Shaping a nanobody against a phage tape measure protein

The target is a tape measure protein, or possibly one domain of it, from an unclassified tailed phage of the Caudoviricetes. Its binding site combines strands, loops and a helical stretch.

Target sequence: MKVVKVVINVASTLFDLSDKALEKYSKLSGIPEYYLDARRISRHCPHLVRIVEEMGVEADTEDTALVIEEVKGDRYHILSTKEGVEYVITPEIVENIKWVRAI

Starting nanobody: QVQLQESGGGLVQAGGSLRLSCAASGITYIIPGMAWYRQTPGKQRERIAIILIFGSTNYVDSVKGRFTISRDDAKNTMYLQMNSLIPEDTAVYYCNLEALIDGEPEDFWGRGTQVTVSS

Co-folded model of the target and the binder:
């Protein structure tokens, strides 16, 4: 089973990338920075994953906390709270998670 | 009705350790994320650690390397191992669960447990 690396923001702000990270993404992808919107970049994009892994906290803005979730499988969904905190789920997790009743 | 119960707080000397637990009971939901917050008097509640359903974590700098968050999904329980405690760690600690209800995330909070670190 393949593992997919997915970049999310767990801070209470919208997903974003530092200027340095966007510049690096522009170089790797060949897309001029003028056309880039961090929130439209695929969260499993190999260039994005590489940038976050290599730059660490330098990929963050002043307000973000980027993390990489390692998802088993090839489908994911990103949930976002009203405050912008992101979480990942998959069809397999939704189907297989059971709570033990306390009553 | 979801209930969160923190345990493991108390008084400890500087340099000591505590392990906090947060057990969830009630109606069963998917929990994509779990977190620990703390609050000192006169300050806003701050999130100090978060653990996601696939195991990724994030910590604020002040606790990184000293605190470890973990979760046991079979028991619907989250833990915070707190090592090398300092007086600045004195606070009320709250557990937080982000549950998925009808496709939307919703917060649940514990009542909090006092941790006091003496010099």

All structures and outcomes here are computed, not measured, so real binding may differ. Residues are numbered sequentially along each chain, not by an antibody scheme.

At the start, Phe54 and Ser56 in the binder's CDR2 loop hydrogen bond to target Glu69. CDR1 reaches target Ile89, Val94 and Ile97, CDR3 lies against target Leu79 and Thr81, and all three loops touch target Tyr87. Each trial changes the template, meaning the best binder so far.

What happens with alanine in place of Leu52 and tyrosine in place of both Phe54 and Asn58? Predicted binding is sharply reduced. The original residues cover target Val10, Glu69, Val71, Tyr87 and Ile93, among others, whereas the variant cannot be placed reliably. Disturbed CDR2 packing is a plausible cause, though no single change can be blamed.

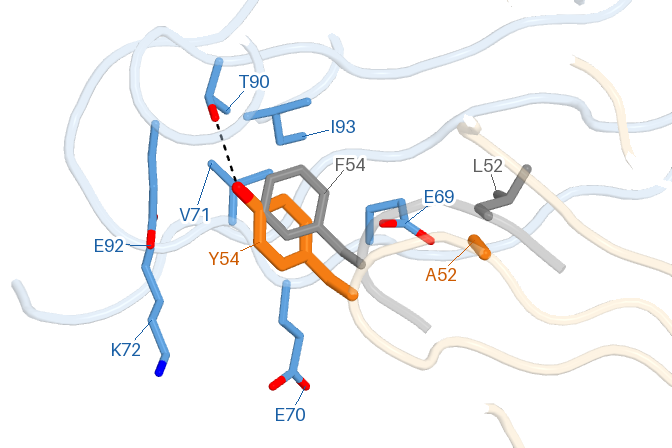
Tyrosine in place of Phe54 and alanine in place of Leu52, with old side chains gray, new ones orange, and target residues, including Glu69, Val71 and Ile93, blue. Each close-up shows one of several predicted models, with close polar atoms joined by dashes; the description keeps to bonds found in a majority of the models.

What about arginine in place of Tyr29, alone? The predicted effect is strongly negative. Tyr29 has no consistent contact with the target, and the variant has no dependable pose, so contacts do not explain this. Perhaps the ring supports the shape of CDR1.

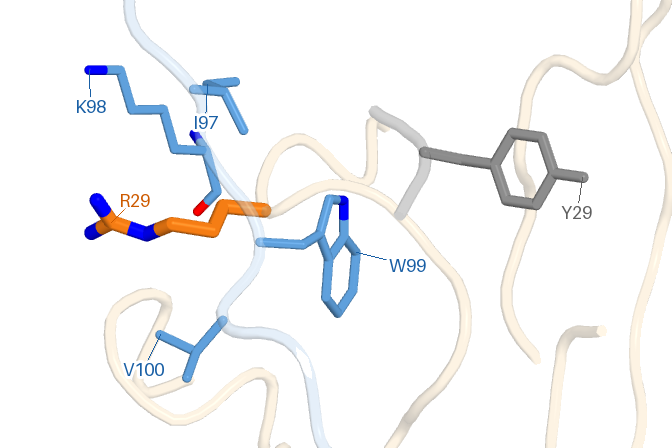
Arginine in place of Tyr29, overlaid on the template's pose near target Ile97, Lys98 and Trp99.

Suppose we put valine in place of Tyr29, glycine in place of Ile53, and serine in place of both Phe54 and Glu98? This is predicted to diminish binding greatly. Ile53 and Phe54 normally share target Ile93, while Glu98 rests on target Thr81 and Tyr87. No convincing complex emerges, possibly because the smaller side chains offer too little surface.

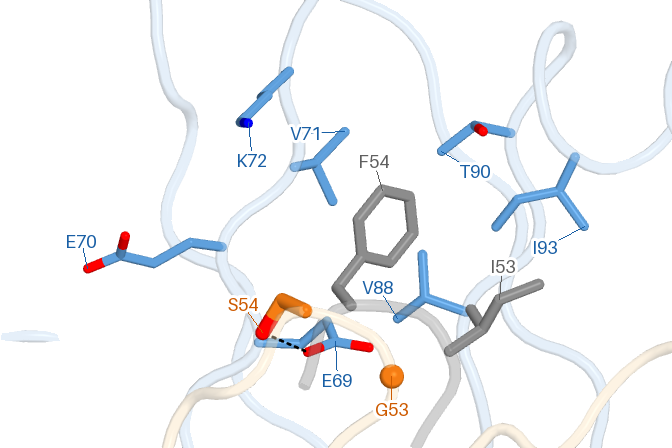
Serine in place of Phe54 and glycine in place of Ile53, near target Glu69, Val71 and Ile93.

How does the binder fare with glycine in place of Phe54, aspartate in place of Asn58, asparagine in place of Leu100 and alanine in place of Pro105? Predicted binding is greatly reduced, and the pose is uncertain. The changes strip nonpolar bulk that meets target Val71, Leu79 and Ile93, probably loosening two loops at once.

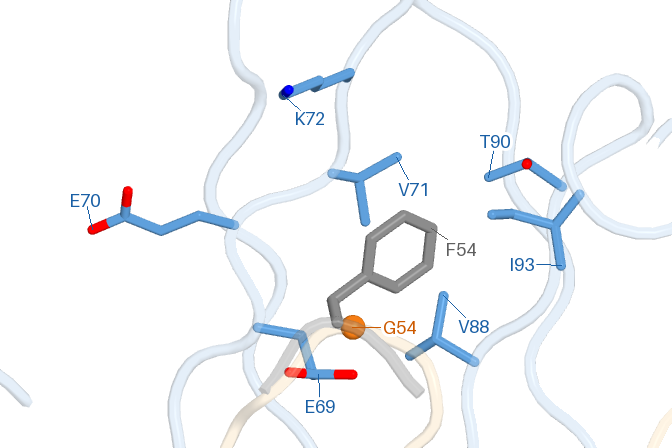
Glycine in place of Phe54, overlaid on the template's pose near target Glu69, Val71 and Ile93.

What does leucine in place of Pro32 do? It is predicted to boost binding. Proline touches target Tyr87 and Ile89; leucine keeps the tyrosine and trades the isoleucine for target Leu79. Its longer nonpolar side chain appears to suit this greasy patch, and the design becomes the template.

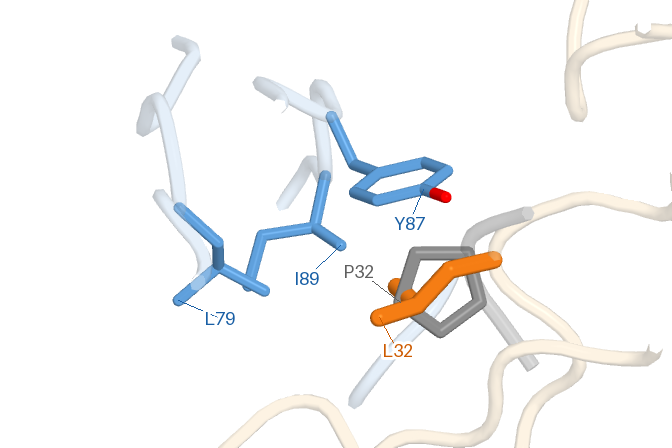
Leucine in place of Pro32, with target Leu79, Tyr87 and Ile89.

And alanine in place of each of Gly33, Gly55 and Pro105? The predicted effect is strongly negative. Ala33 and Ala105 settle against target Tyr87, and Glu98 gains a hydrogen bond to it, but position 105 leaves target Thr81 and Leu32 leaves target Leu79. Glycine and proline have unusual backbone preferences, so altered loop shape may outweigh the new contacts.

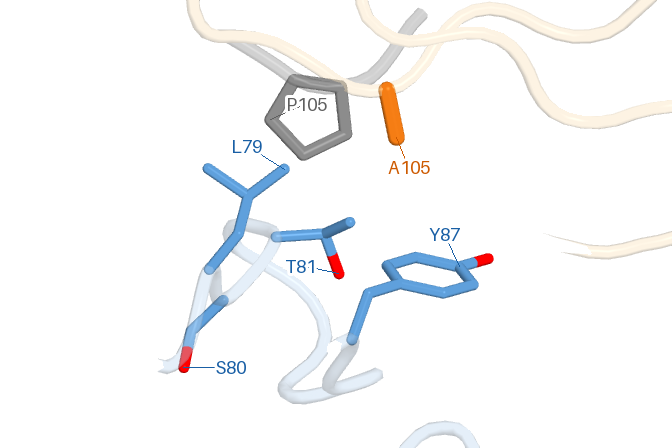
Alanine in place of Pro105, with target Leu79, Thr81 and Tyr87.

What follows from proline in place of Ile30, tyrosine in place of Ile53 and leucine in place of Gly103? Predicted binding is greatly improved. Pro30 keeps target Ile93 and Ile97 and adds target Asn96, while Tyr53 stays on target Ile93. Where Gly103 only grazes target Leu79, Leu103 lies against target Val94. Leu32 loses target Leu79, but fuller coverage of the helical stretch may more than compensate. All three changes enter the template and share the credit.

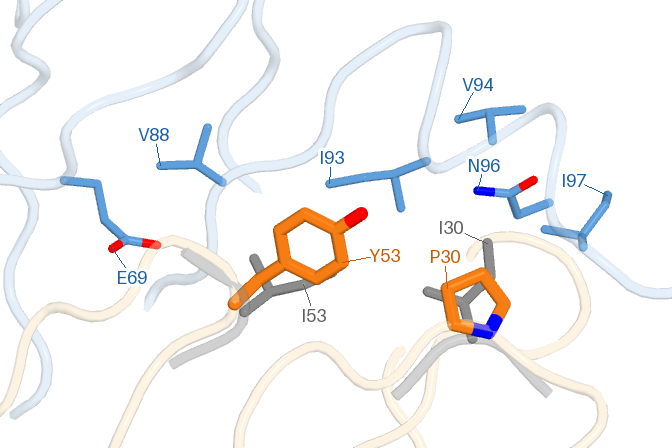
Proline in place of Ile30 and tyrosine in place of Ile53, near target Ile93, Asn96 and Ile97.

How about lysine in place of Tyr29, leucine in place of Phe54, and threonine in place of both Gly33 and Ser56? This is predicted to diminish binding severely. In the template, Tyr29 now touches target Lys98, Phe54 spans target Glu69 to Val71, and Ser56 bonds to target Ile68 and Glu69. The variant finds no reliable pose, so we cannot tell which loss matters.

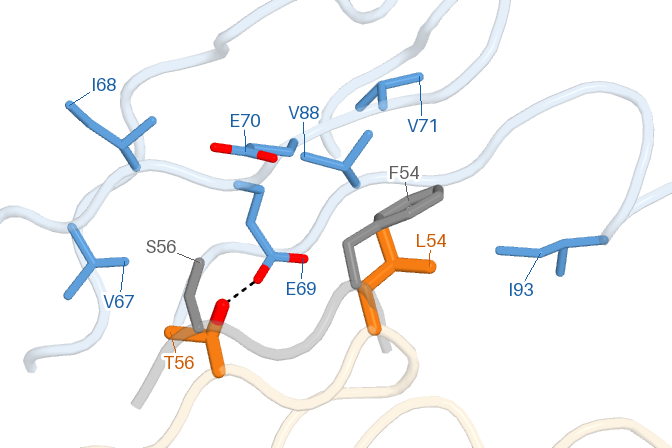
Leucine in place of Phe54 and threonine in place of Ser56, near target Ile68, Glu69 and Val71.

Does valine in place of Leu52 matter? Predicted binding is essentially unchanged. The shorter side chain keeps target Glu69 and Tyr87 but gives up target Val10, which binder Ile50 picks up. Tyr53 gains a backbone hydrogen bond to target Glu69, while Phe54 and Ser56 shed some packing. These shifts seem to cancel, and the template stays.

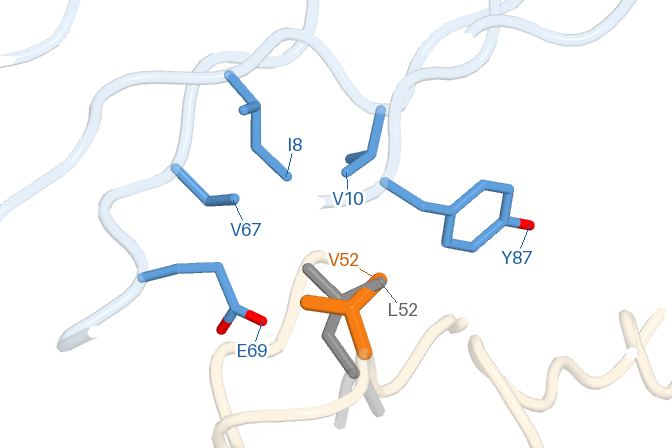
Valine in place of Leu52, with target Val10, Glu69 and Tyr87.

What if we use tryptophan in place of Tyr29, lysine in place of Leu52 and methionine in place of Leu100? The predicted effect is heavily negative. Lys52 retains leucine's partners and bonds to the backbone of target Glu86, and Met100 exchanges target Ile97 for a broader nonpolar patch. However, position 29 loses target Lys98, and Ser56 its bond to target Ile68. Burying a charge may cost more than a new bond repays.

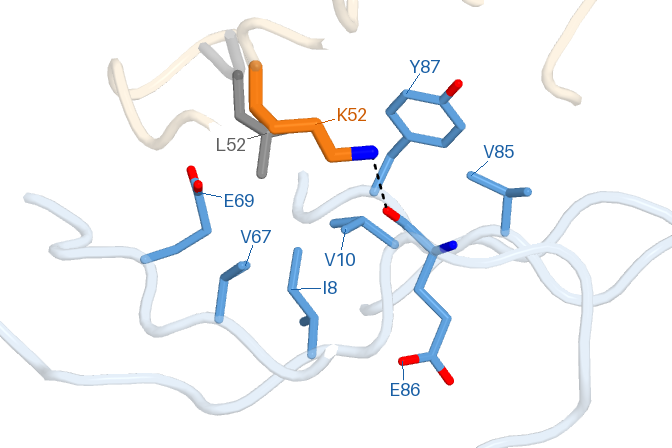
Lysine in place of Leu52, with target Val10, Glu69, Glu86 and Tyr87.

What comes of valine in place of Leu52, asparagine in place of Glu98, arginine in place of Glu104 and glutamate in place of Asp107? Predicted binding is improved. Asn98 adds a hydrogen bond to target Tyr87, which glutamate only leans on, and the backbones of Tyr53 and Gly55 now bond to target Glu69. Positions 104 and 107 make no lasting contact before or after. Since Val52 alone is neutral, the gain probably needs its companions, perhaps through the new bonds or less negative charge near an acidic site. All four changes join the template.

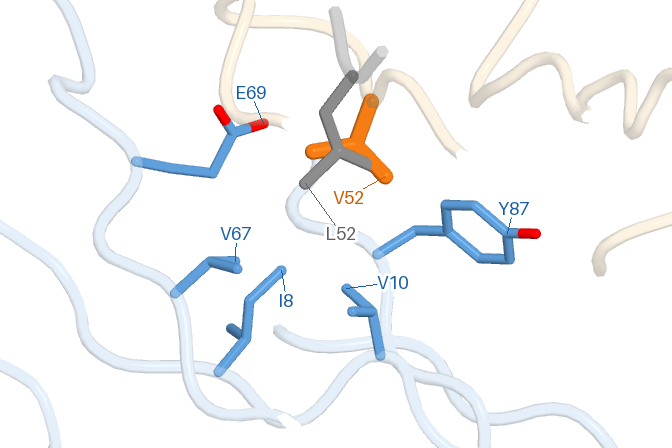
Valine in place of Leu52, among target Val10, Val67, Glu69 and Tyr87.

What is the effect of leucine in place of Tyr53? It is predicted to diminish binding. Leucine preserves both the backbone bond to target Glu69 and the contact with target Ile93, yet Leu100 slips off target Ile89 and Leu103 off target Val94. The tyrosine ring may help position CDR3 indirectly.

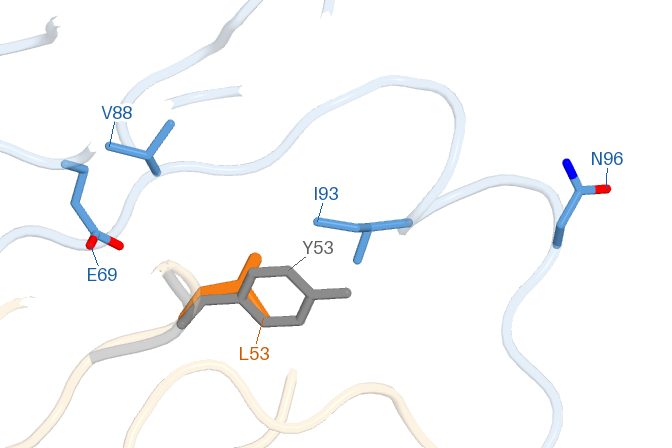
Leucine in place of Tyr53, with target Glu69 and Ile93.

Where do leucine in place of Thr28, phenylalanine in place of Pro30 and valine in place of Ser56 take us? Predicted binding is reduced. Position 28 loses target Lys98, and position 30 loses target Ile97. Valine keeps the backbone bond to target Glu69 but, lacking a hydroxyl, drops serine's other bonds. Either loop could be responsible.

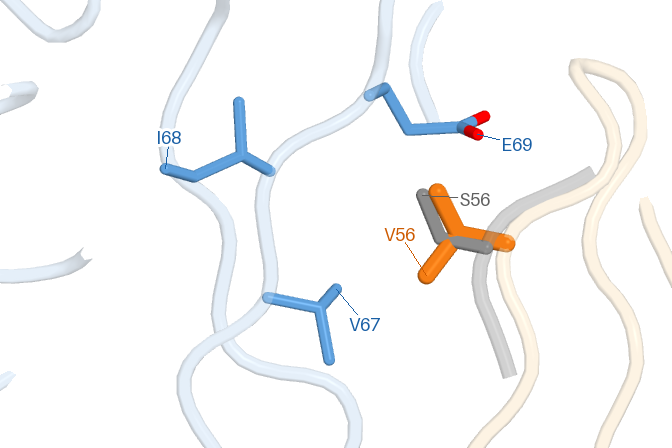
Valine in place of Ser56, with target Val67, Ile68 and Glu69.

What should we expect from isoleucine in place of Tyr53, valine in place of Asn58 and tryptophan in place of Asn98? The predicted effect is strongly negative. Ile53 and Val58 keep their predecessors' partners, while Trp98 reaches target Thr81 but forfeits the hydrogen bond to target Tyr87. Leu103 again leaves target Val94, consistent with a supporting role for Tyr53.

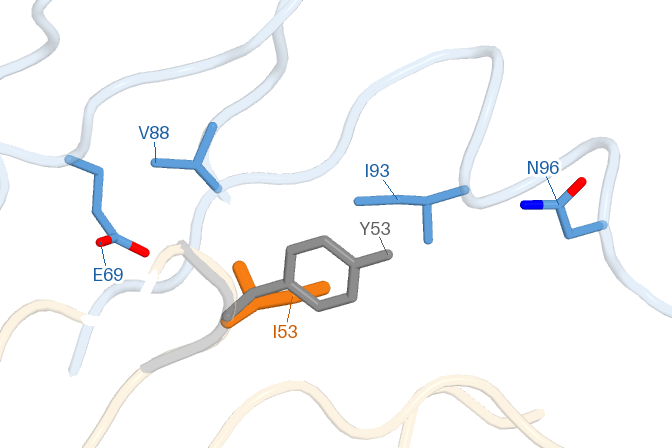
Isoleucine in place of Tyr53, with target Glu69 and Ile93.

And glutamate in place of Ser56, phenylalanine in place of Leu103 and alanine in place of Pro105? Predicted binding is much reduced. Positions 55 and 56 both lose their hydrogen bonds to target Glu69, plausibly because the two glutamates repel. Phe103 still meets target Val94, but Ala105 lacks proline's hold on target Leu79 and Thr81.

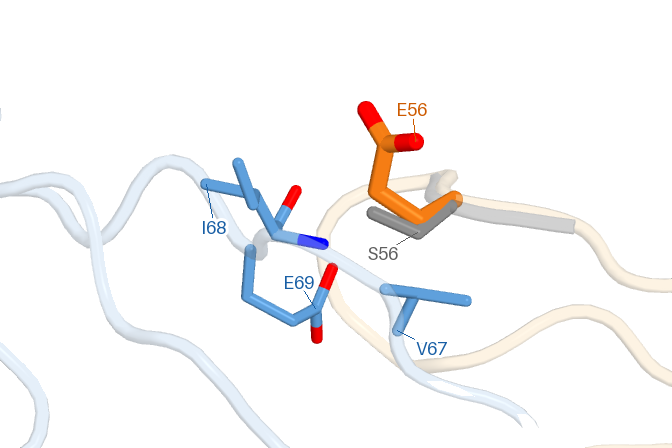
Glutamate in place of Ser56, with target Val67, Ile68 and Glu69.

How do proline in place of Thr28, asparagine in place of Ser56 and lysine in place of Leu100 perform? They are predicted to diminish binding greatly. Asn56 keeps the bond to target Ile68 but switches from target Glu69 to Glu70, and Gly55 also releases target Glu69. Pro28 only brushes target Lys98, and Lys100 loses target Val94, its charge probably a poor match for that nonpolar surface.

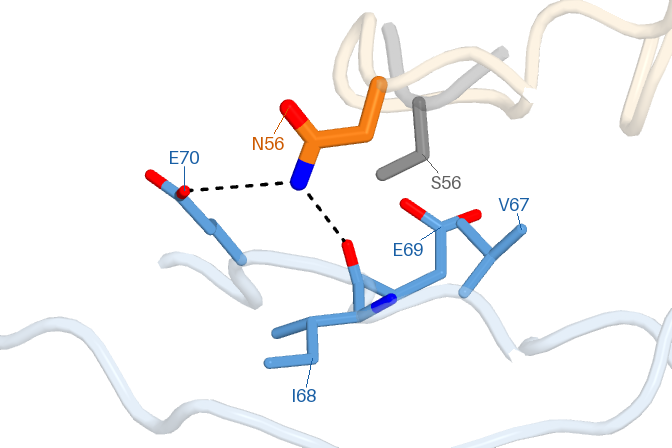
Asparagine in place of Ser56, with target Ile68, Glu69 and Glu70.

What about leucine in place of Tyr53, alanine in place of Ser56 and aspartate in place of Asn98? Predicted binding is about unchanged, and the template stays. Leu53 and Ala56 keep their backbone bonds to target Glu69, and Asp98 still bonds to target Tyr87. Serine's side-chain bonds thus seem dispensable here. Since Leu53 alone is unfavorable, something presumably compensates, but the contacts do not show what.

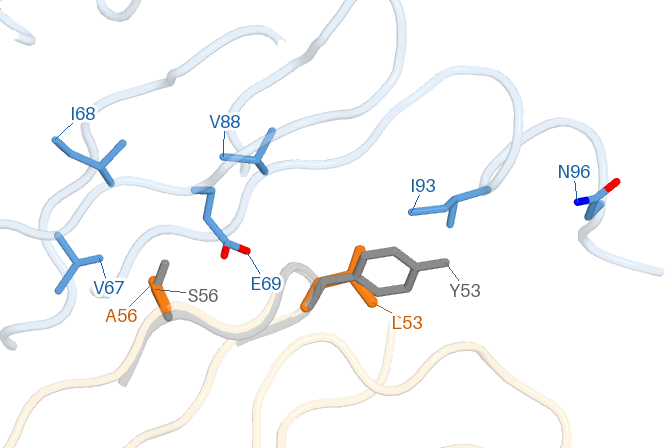
Alanine in place of Ser56 and leucine in place of Tyr53, near target Val67, Glu69 and Ile93.

Suppose we try valine in place of Leu32, glycine in place of Ser56, valine in place of Arg104 and serine in place of Pro105? The predicted effect is negative. Val32 still meets target Tyr87, and Val104 skims target Leu79. Gly56 retains only the backbone bond to target Glu69, and Ser105 scarcely reaches proline's partners, so thinner packing is a likely cause.

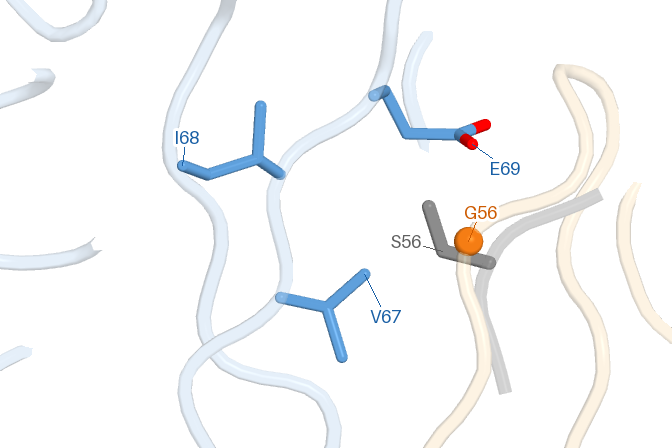
Glycine in place of Ser56, with target Val67, Ile68 and Glu69.

What happens with arginine in place of Pro30, leucine in place of Phe54 and glycine in place of Ser56? Predicted binding is sharply reduced. Arg30 loses target Ile97, Leu54 misses target Glu70, Val88 and Ile93, and Gly56 leaves target Val67. Positions 54 and 56 keep their backbone bonds to target Glu69, suggesting that these need surrounding packing.

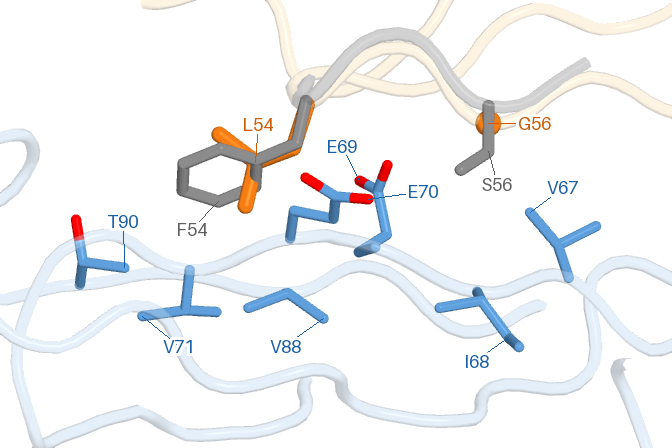
Leucine in place of Phe54 and glycine in place of Ser56, near target Val67, Glu69 and Val71.

The best design overall is therefore the template from the eleventh trial, carrying Pro30, Leu32, Val52, Tyr53, Asn98, Leu103, Arg104 and Glu107. Its predicted binding is greatly improved over the start, and its interface is modelled with confidence.

Final sequence: QVQLQESGGGLVQAGGSLRLSCAASGITYPILGMAWYRQTPGKQRERIAIIVYFGSTNYVDSVKGRFTISRDDAKNTMYLQMNSLIPEDTAVYYCNLNALIDLRPEEFWGRGTQVTVSS

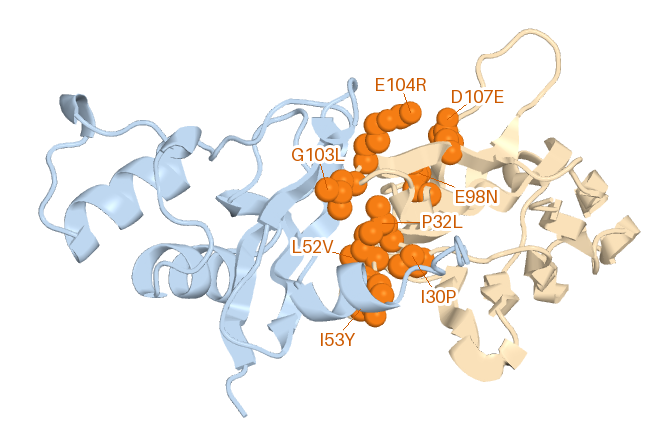
The final complex, with the target pale blue, the binder pale orange and side chains that differ from the start as orange spheres.

So what does this target want? The predictions favor a CDR2 whose backbone, from position 53 to 56, hydrogen bonds to target Glu69. That goes with valine or leucine at 52, preferably tyrosine at 53, phenylalanine at 54, glycine at 55 and a small side chain at 56, serine or possibly alanine. Around target Tyr87, they favor binder Leu32, Pro105 and a short hydrogen-bonding residue at 98. Over target Ile89, Ile93, Val94 and Ile97, they favor nonpolar cover from binder Pro30, Leu100 and Leu103.

The predictions argue against arginine at binder position 29. With less certainty, since these changes come in groups, they also discourage replacing Phe54 or Pro105, enlarging or removing the side chain at 56, and putting lysine at 52 or 100 or tryptophan at 98.